Q: What surface does this 68-residue minibinder cover? Its target is a non-specific serine/threonine protein kinase from Lactuca, possibly just one domain of it.

Target: MEMDMTPHENRDKSVGPIPSELGKLKSLTDFKVNNNQISGSIPPEFGNLTQLQRLDMSSNHLIGEIPKEFGKMKRVLYLSLAANQLSDGIPLKLGFCELLEVLDISKNRLNGSIPGSIGQ

Starting binder: QRRRRLKPEKEIRIDEDNAERVREEARALGYEPGEEVDYEYDEEEDVLVALFIDERGDVYLRRYVYED

This is the structural model for those sequences.
Amino acid sequence: MEMDMTPHENRDKSVGPIPSELGKLKSLTDFKVNNNQISGSIPPEFGNLTQLQRLDMSSNHLIGEIPKEFGKMKRVLYLSLAANQLSDGIPLKLGFCELLEVLDISKNRLNGSIPGSIGQ
Amino acid sequence: QRRRRLKPEKEIRIDEDNAERVREEARALGYEPGEEVDYEYDEEEDVLVALFIDERGDVYLRRYVYED
């Protein structure tokens, strides 16, 4: 199942938060909401989308941490969260995404903290 | 012989903006090029993941699996 909510010519941009209930759509292979005005945090429940191959939430107003639960997405090939206001460190658990080929977390507010007490 | 060795299986390059911040933090903490600067191990999957800075200064998420 594919979900593509990117704006088209003459179509309004989407706003508001991503509903956590979308993490129940276990058959999703593609989730594209890029280039909207979506706000709030990324629901950790998206880590339950274990069939997901492409996730694009880029160019929105997302805040908070990148969920460590994304490491459960064992089929994801493409993951872009670029151009948001995401914070805190790079989540090591993204390395558990064994099929991941493209990761774009650029243009956020992530820090360079090396996780653990040293990065305090 | 029952020694288990970790070997690199896969790497994902970190974009340059984030890589620069990781390099700055690693240098301040005394890490050298060619080191893993942080790790996480998953006991259920028997997999290790690390932030790794190579000798050129490129930063990766590197995934390790055990041989044999």

A: It mainly covers a loop-rich stretch from target I90 to P115, where hydrophobic side chains such as L92, F96 and I114 lie among charged residues and exposed backbone. All structures and outcomes here are computed rather than measured, with each effect coming from a comparison of predicted interfaces. Each step mutates the baseline, meaning the best binder so far.

Q: In strand 3, binder A50 only grazes target L92. What does A50→W do?

A: It is disfavored by the calculation. Tryptophan finds no steady partner, and the salt bridge from binder E45 to target K74 disappears. Its bulk may shift the sheet.

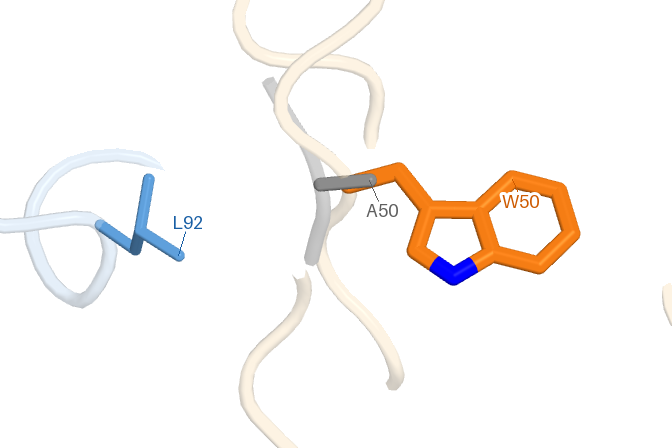
A50→W beside target L92, with the old side chain gray, the new one orange and target residues blue. Only one of the repeated predictions is pictured each time, with dashes for its possible hydrogen bonds; the description keeps to bonds found in a majority of the models.

Q: And A26→E, where helix 1 lightly brushes target I114?

A: That ranks lower. Glutamate gets no better hold on I114, and a charge probably sits poorly beside that hydrophobic side chain.

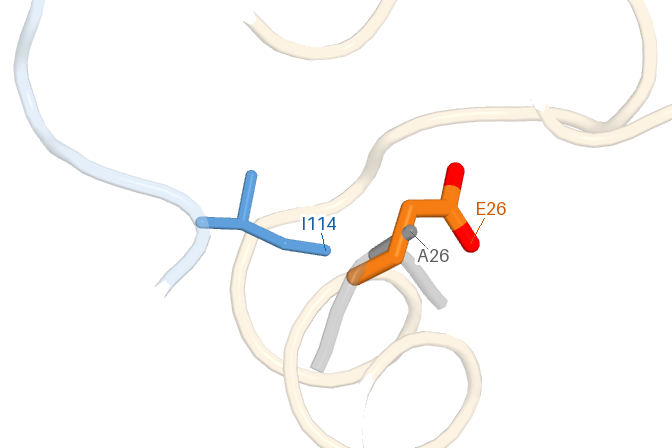
A26→E beside target I114.

Q: Y39→E and A50→S change strands 2 and 3, both at the fringe of target L92. How do they fare?

A: The pair is predicted to improve binding and becomes the baseline. Both new residues remain marginal to L92, so the contacts don't explain the gain.

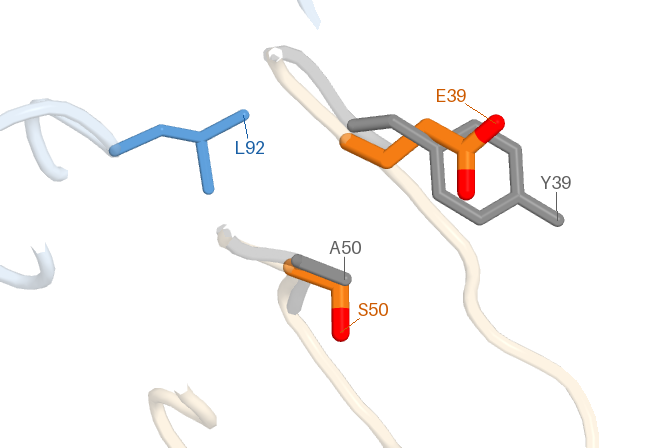
Y39→E and A50→S with target L92.

Q: Binder Y31, in a loop, rests on target I114, while E40 in strand 2 touches target L92 and forms a salt bridge with K93. What about Y31→H with E40→P?

A: This scores below the baseline. Histidine hardly reaches I114, and proline holds no steady contact. Lost packing, the missing salt bridge or proline's poor fit in strands could each contribute.

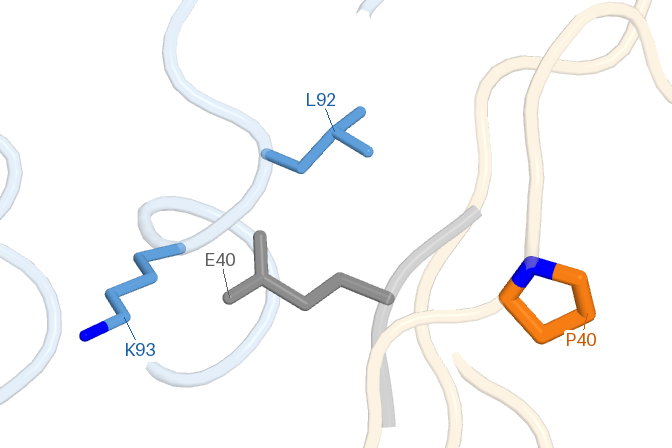
E40→P with target L92 and K93.

Q: In helix 1, binder E25 lies against target G112, S113 and I114. What happens with E25→Q?

A: It ranks about level, so the baseline stays. Glutamine still meets G112 and I114, suggesting that the negative charge is dispensable at this stage.

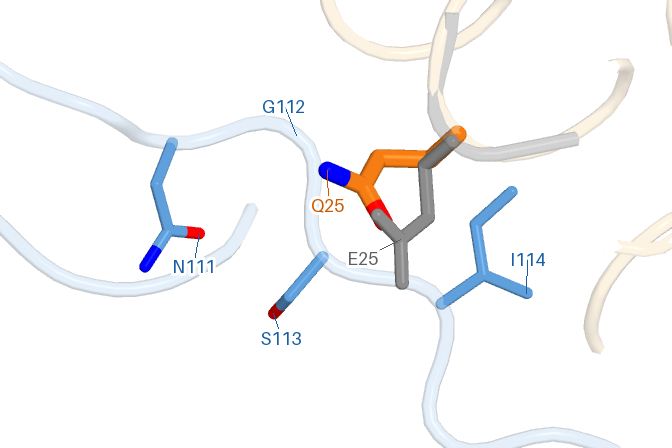
E25→Q with target N111 through I114.

Q: Suppose K10→L, E25→K, L29→W and E45→L come together. Binder K10, in strand 1, touches target E98 and hydrogen-bonds to L100's backbone. The binder's helical E25 and L29 meet target I114, and its loop residue E45 skims target K74.

A: The combination ranks far lower. No reliable binding arrangement emerges, so contacts cannot single out a cause.

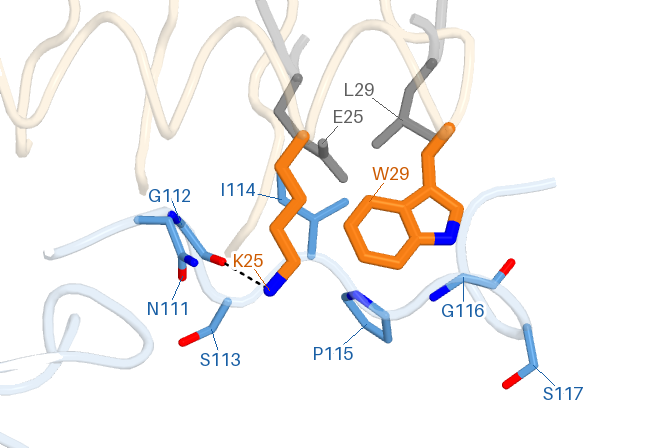
E25→K and L29→W with target N111 through S117.

Q: What of K10→R, V37→Y, E39→F and E45→D? Binder K10 and E45 start with those same partners, while in strand 2, V37 meets target I114 and E39 grazes target L92.

A: They are predicted to diminish binding. Arginine bonds to the backbone of target E98 and L100, tyrosine keeps I114, and phenylalanine has no steady partner. Aspartate pairs with target K74 but approaches the negative E98. That repulsion, or losing binder E40's salt bridge, may outweigh the additions.

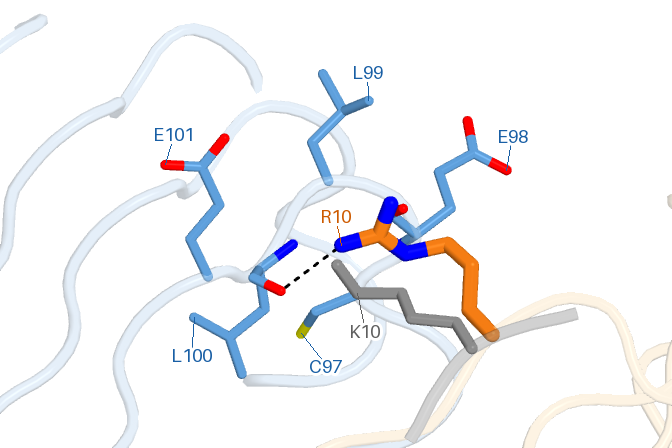
K10→R with target C97 through E101.

Q: And V37→L alone, at that contact with target I114?

A: The calculation favors it, and it is carried forward. Leucine still meets I114, while binder D15 gains a hydrogen bond to the backbone of target S106. A slightly longer hydrophobic side chain may seat the binder better.

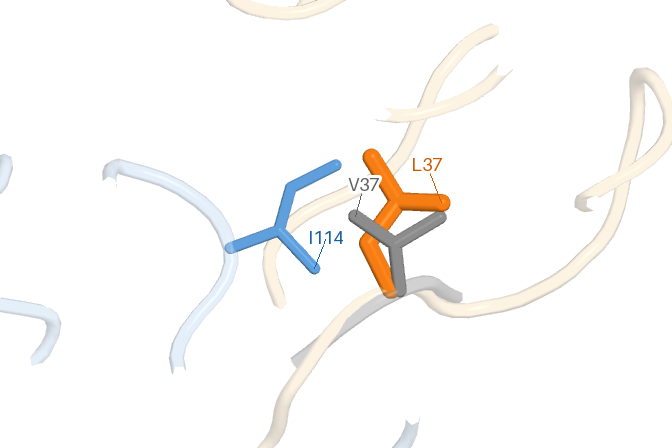
V37→L beside target I114.

Q: In helix 1, R21 now bonds to the target backbone at L110, and E25 does so at G112 and S113. What follows from R21→Q with E25→D?

A: The pair scores below the baseline. Glutamine touches target N111 and aspartate touches I114, but those hydrogen bonds vanish, probably because the shorter side chains cannot reach.

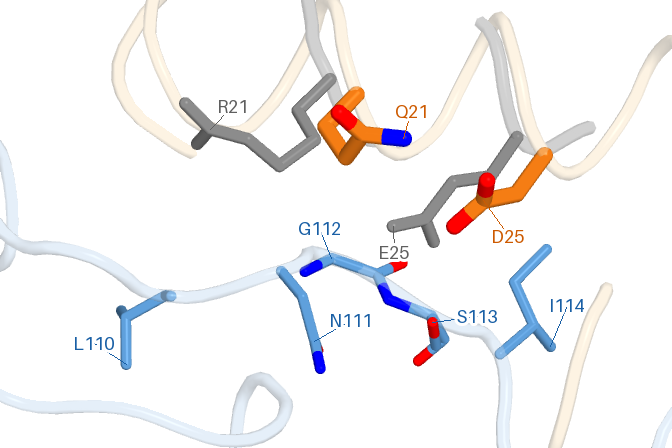
R21→Q and E25→D with target L110 through I114.

Q: Binder K10 lies along target E98 and L100, bonding to the latter's backbone. How does K10→Y compare?

A: It is predicted to impair binding severely. Tyrosine keeps only E98, and binder D15 loses its bond to target S106. A rigid ring seems a poor substitute for the flexible, positive lysine.

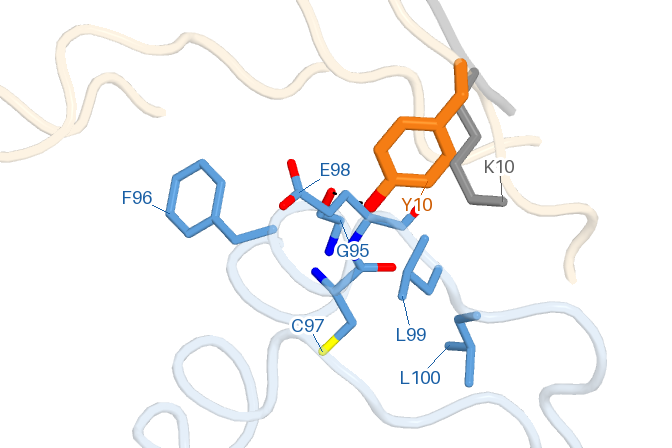
K10→Y with target G95 through L100.

Q: What about K7→V with N18→T? Binder K7, in strand 1, has no steady partner, and N18, in helix 1, bonds to the backbone of target I105.

A: This ranks higher, and both mutations join the baseline. Threonine trades that bond for contact with target I90, plausibly through its methyl group, and binder R21 gains a bond to target N108's backbone. Valine stays off the interface, though its contribution cannot be separated.

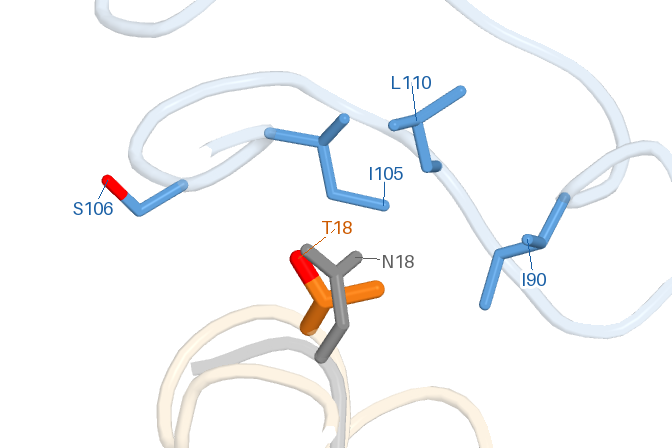
N18→T with target I90, I105, S106 and L110.

Q: Also in helix 1, E20 has no lasting target contact, while L29 covers target I114 and G116. What do E20→R and L29→H do?

A: They are disfavored. Neither new residue holds on to the target, so losing leucine's hydrophobic cover is a likely cause.

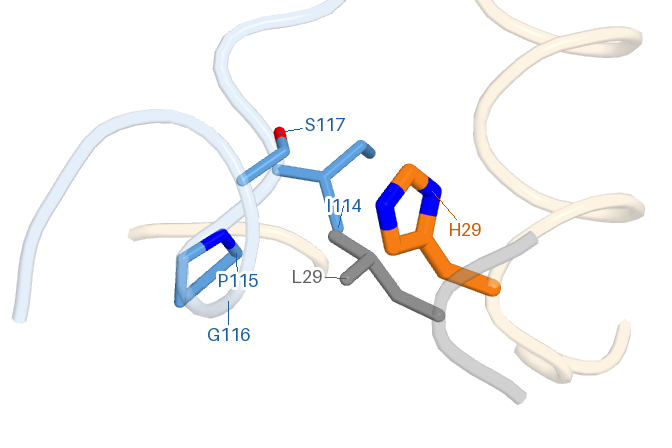
L29→H with target I114 through S117.

Q: Consider T18→R, E25→K, Y31→I and E45→L. Binder T18 touches target I90, E25 bonds to the target backbone from G112 to I114, Y31 meets target I114 and P115, and E45 sits near target E98.

A: That set scores far below the baseline, and the complex cannot be modelled confidently. It shares E25→K and E45→L with the earlier step that ended this way, which casts suspicion on them without isolating either.

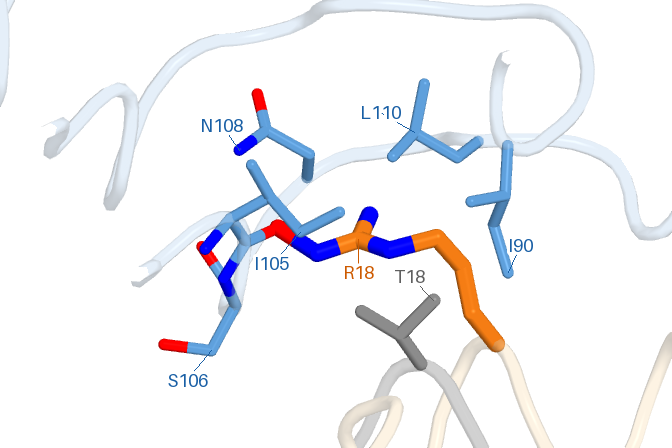
T18→R with target I90, I105, S106, N108 and L110.

Q: Binder L51, in strand 3, touches target G112, and L61, in strand 4, touches target I90 and L92. How about L51→N with L61→Y?

A: The result ranks lower. Asparagine meets L92, and tyrosine adds a bond to I90's backbone, but binder I14 loses hold of I90. Extra polarity may suit this hydrophobic patch poorly.

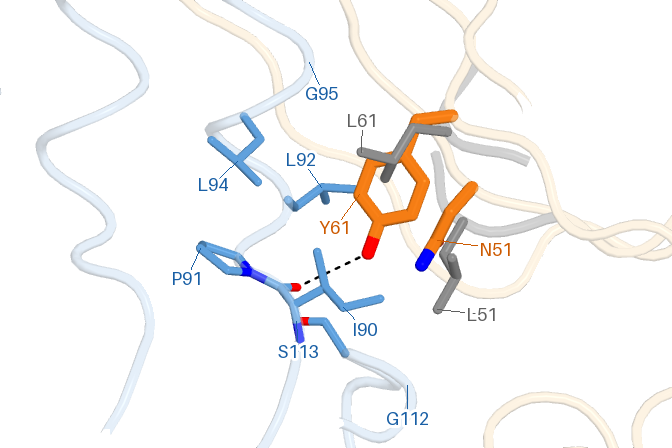
L51→N and L61→Y with target residues including I90, L92 and G112.

Q: What if L29→H, at target I114 and G116, comes with F52→L, a strand 3 position without steady target contact?

A: The calculation strongly disfavors it. Neither new residue engages the target, and binder R21 and E25 lose bonds to the backbone of target N108 and G112, respectively. Histidine again looks costly, though its effect is not isolated.

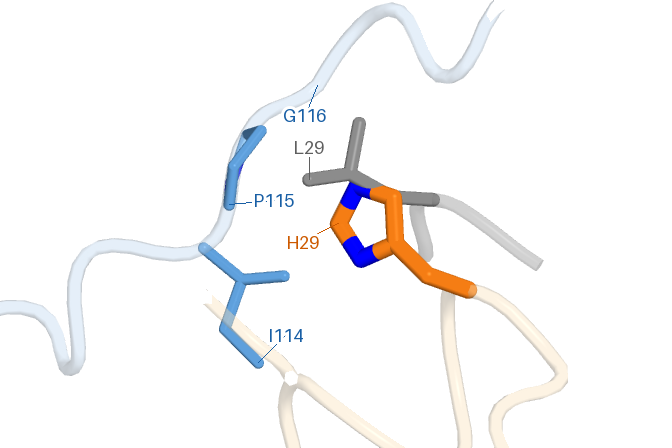
L29→H with target I114, P115 and G116.

Q: And E9→V, E45→R, V47→T and F52→L? Binder E9, in strand 1, and F52 lack steady partners, E45 is near target E98, and V47, in strand 3, leans on target F96.

A: Together they are predicted to boost binding, giving a new baseline. Arginine touches target K74 despite their like charges, threonine only skims F96, and binder V9 and L52 stay off the interface. Removing negative charge near E98 might help, but the contacts give no clear explanation.

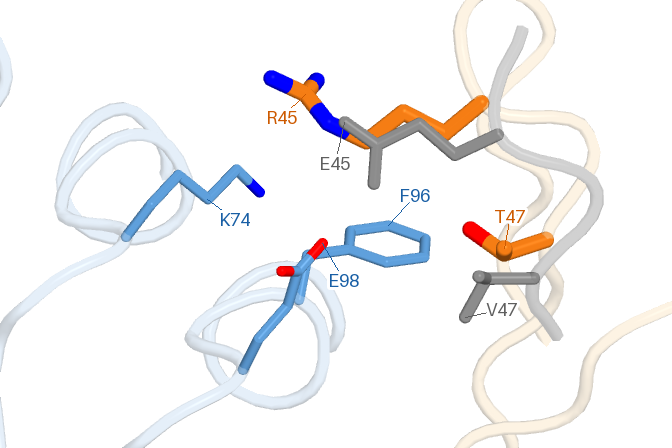
E45→R and V47→T with target K74, F96 and E98.

Q: Binder D15, in a loop, and D17, in helix 1, bond to the backbone of target S106 and K107, respectively. What comes of D15→E with D17→F?

A: Predicted binding falls sharply. Glutamate keeps the S106 bond, while phenylalanine lies against S106 and K107 without bonding. Binder R21 and Y31 also lose bonds to the target backbone, suggesting a wider disturbance.

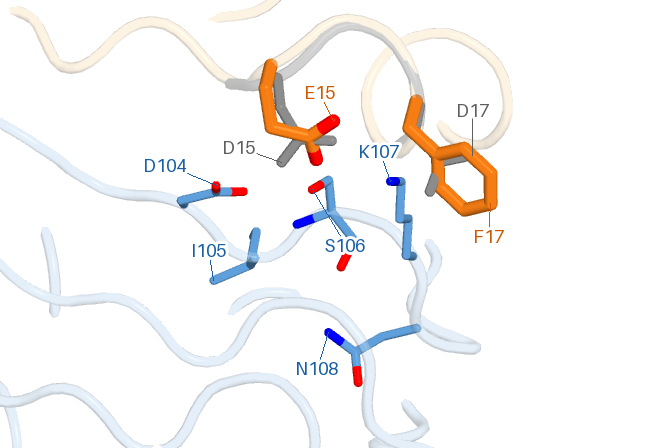
D15→E and D17→F with target D104 through N108.

Q: Which design ranks highest overall?

A: The one carrying K7→V, E9→V, N18→T, V37→L, Y39→E, E45→R, V47→T, A50→S and F52→L. It scores far above the start, with a confidently predicted interface.

Final binder: QRRRRLVPVKEIRIDEDTAERVREEARALGYEPGEELDEEYDEERDTLVSLLIDERGDVYLRRYVYED

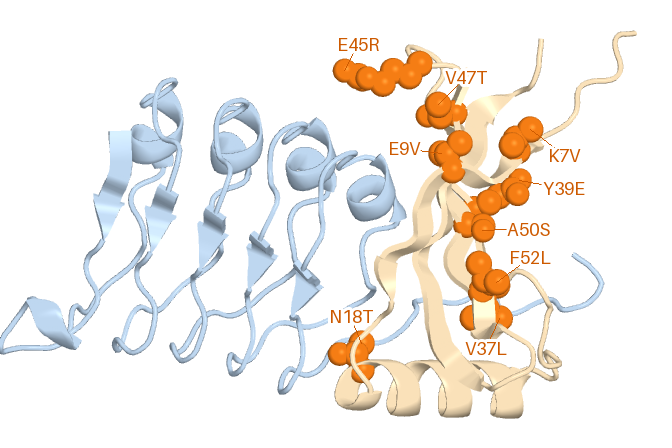
The final complex, with the target pale blue, the binder pale orange and side chains changed from the start as orange spheres.

Q: So what does this target want from a binder?

A: The predictions favor hydrophobic cover over target I114, supplied by binder L29, Y31 and L37, with leucine at 37 the only gain traced to a single mutation. Binder I14 and T18 similarly cover target I90, L61 covers target L92, and V49 covers target F96.

Around these patches, they favor polar side chains that reach the target's backbone: lysine at binder position 10, aspartates at 15 and 17, arginine at 21 and glutamate at 25, where glutamine scores similarly in an earlier baseline. Binder E40 adds a salt bridge to target K93.

They argue against tyrosine at 10, glutamate at 26 and tryptophan at 50. Less certainly, since these come in combinations, they also disfavor phenylalanine at 17, lysine or aspartate at 25, histidine at 29 and proline at 40. A new contact is best judged alongside whatever it displaces elsewhere.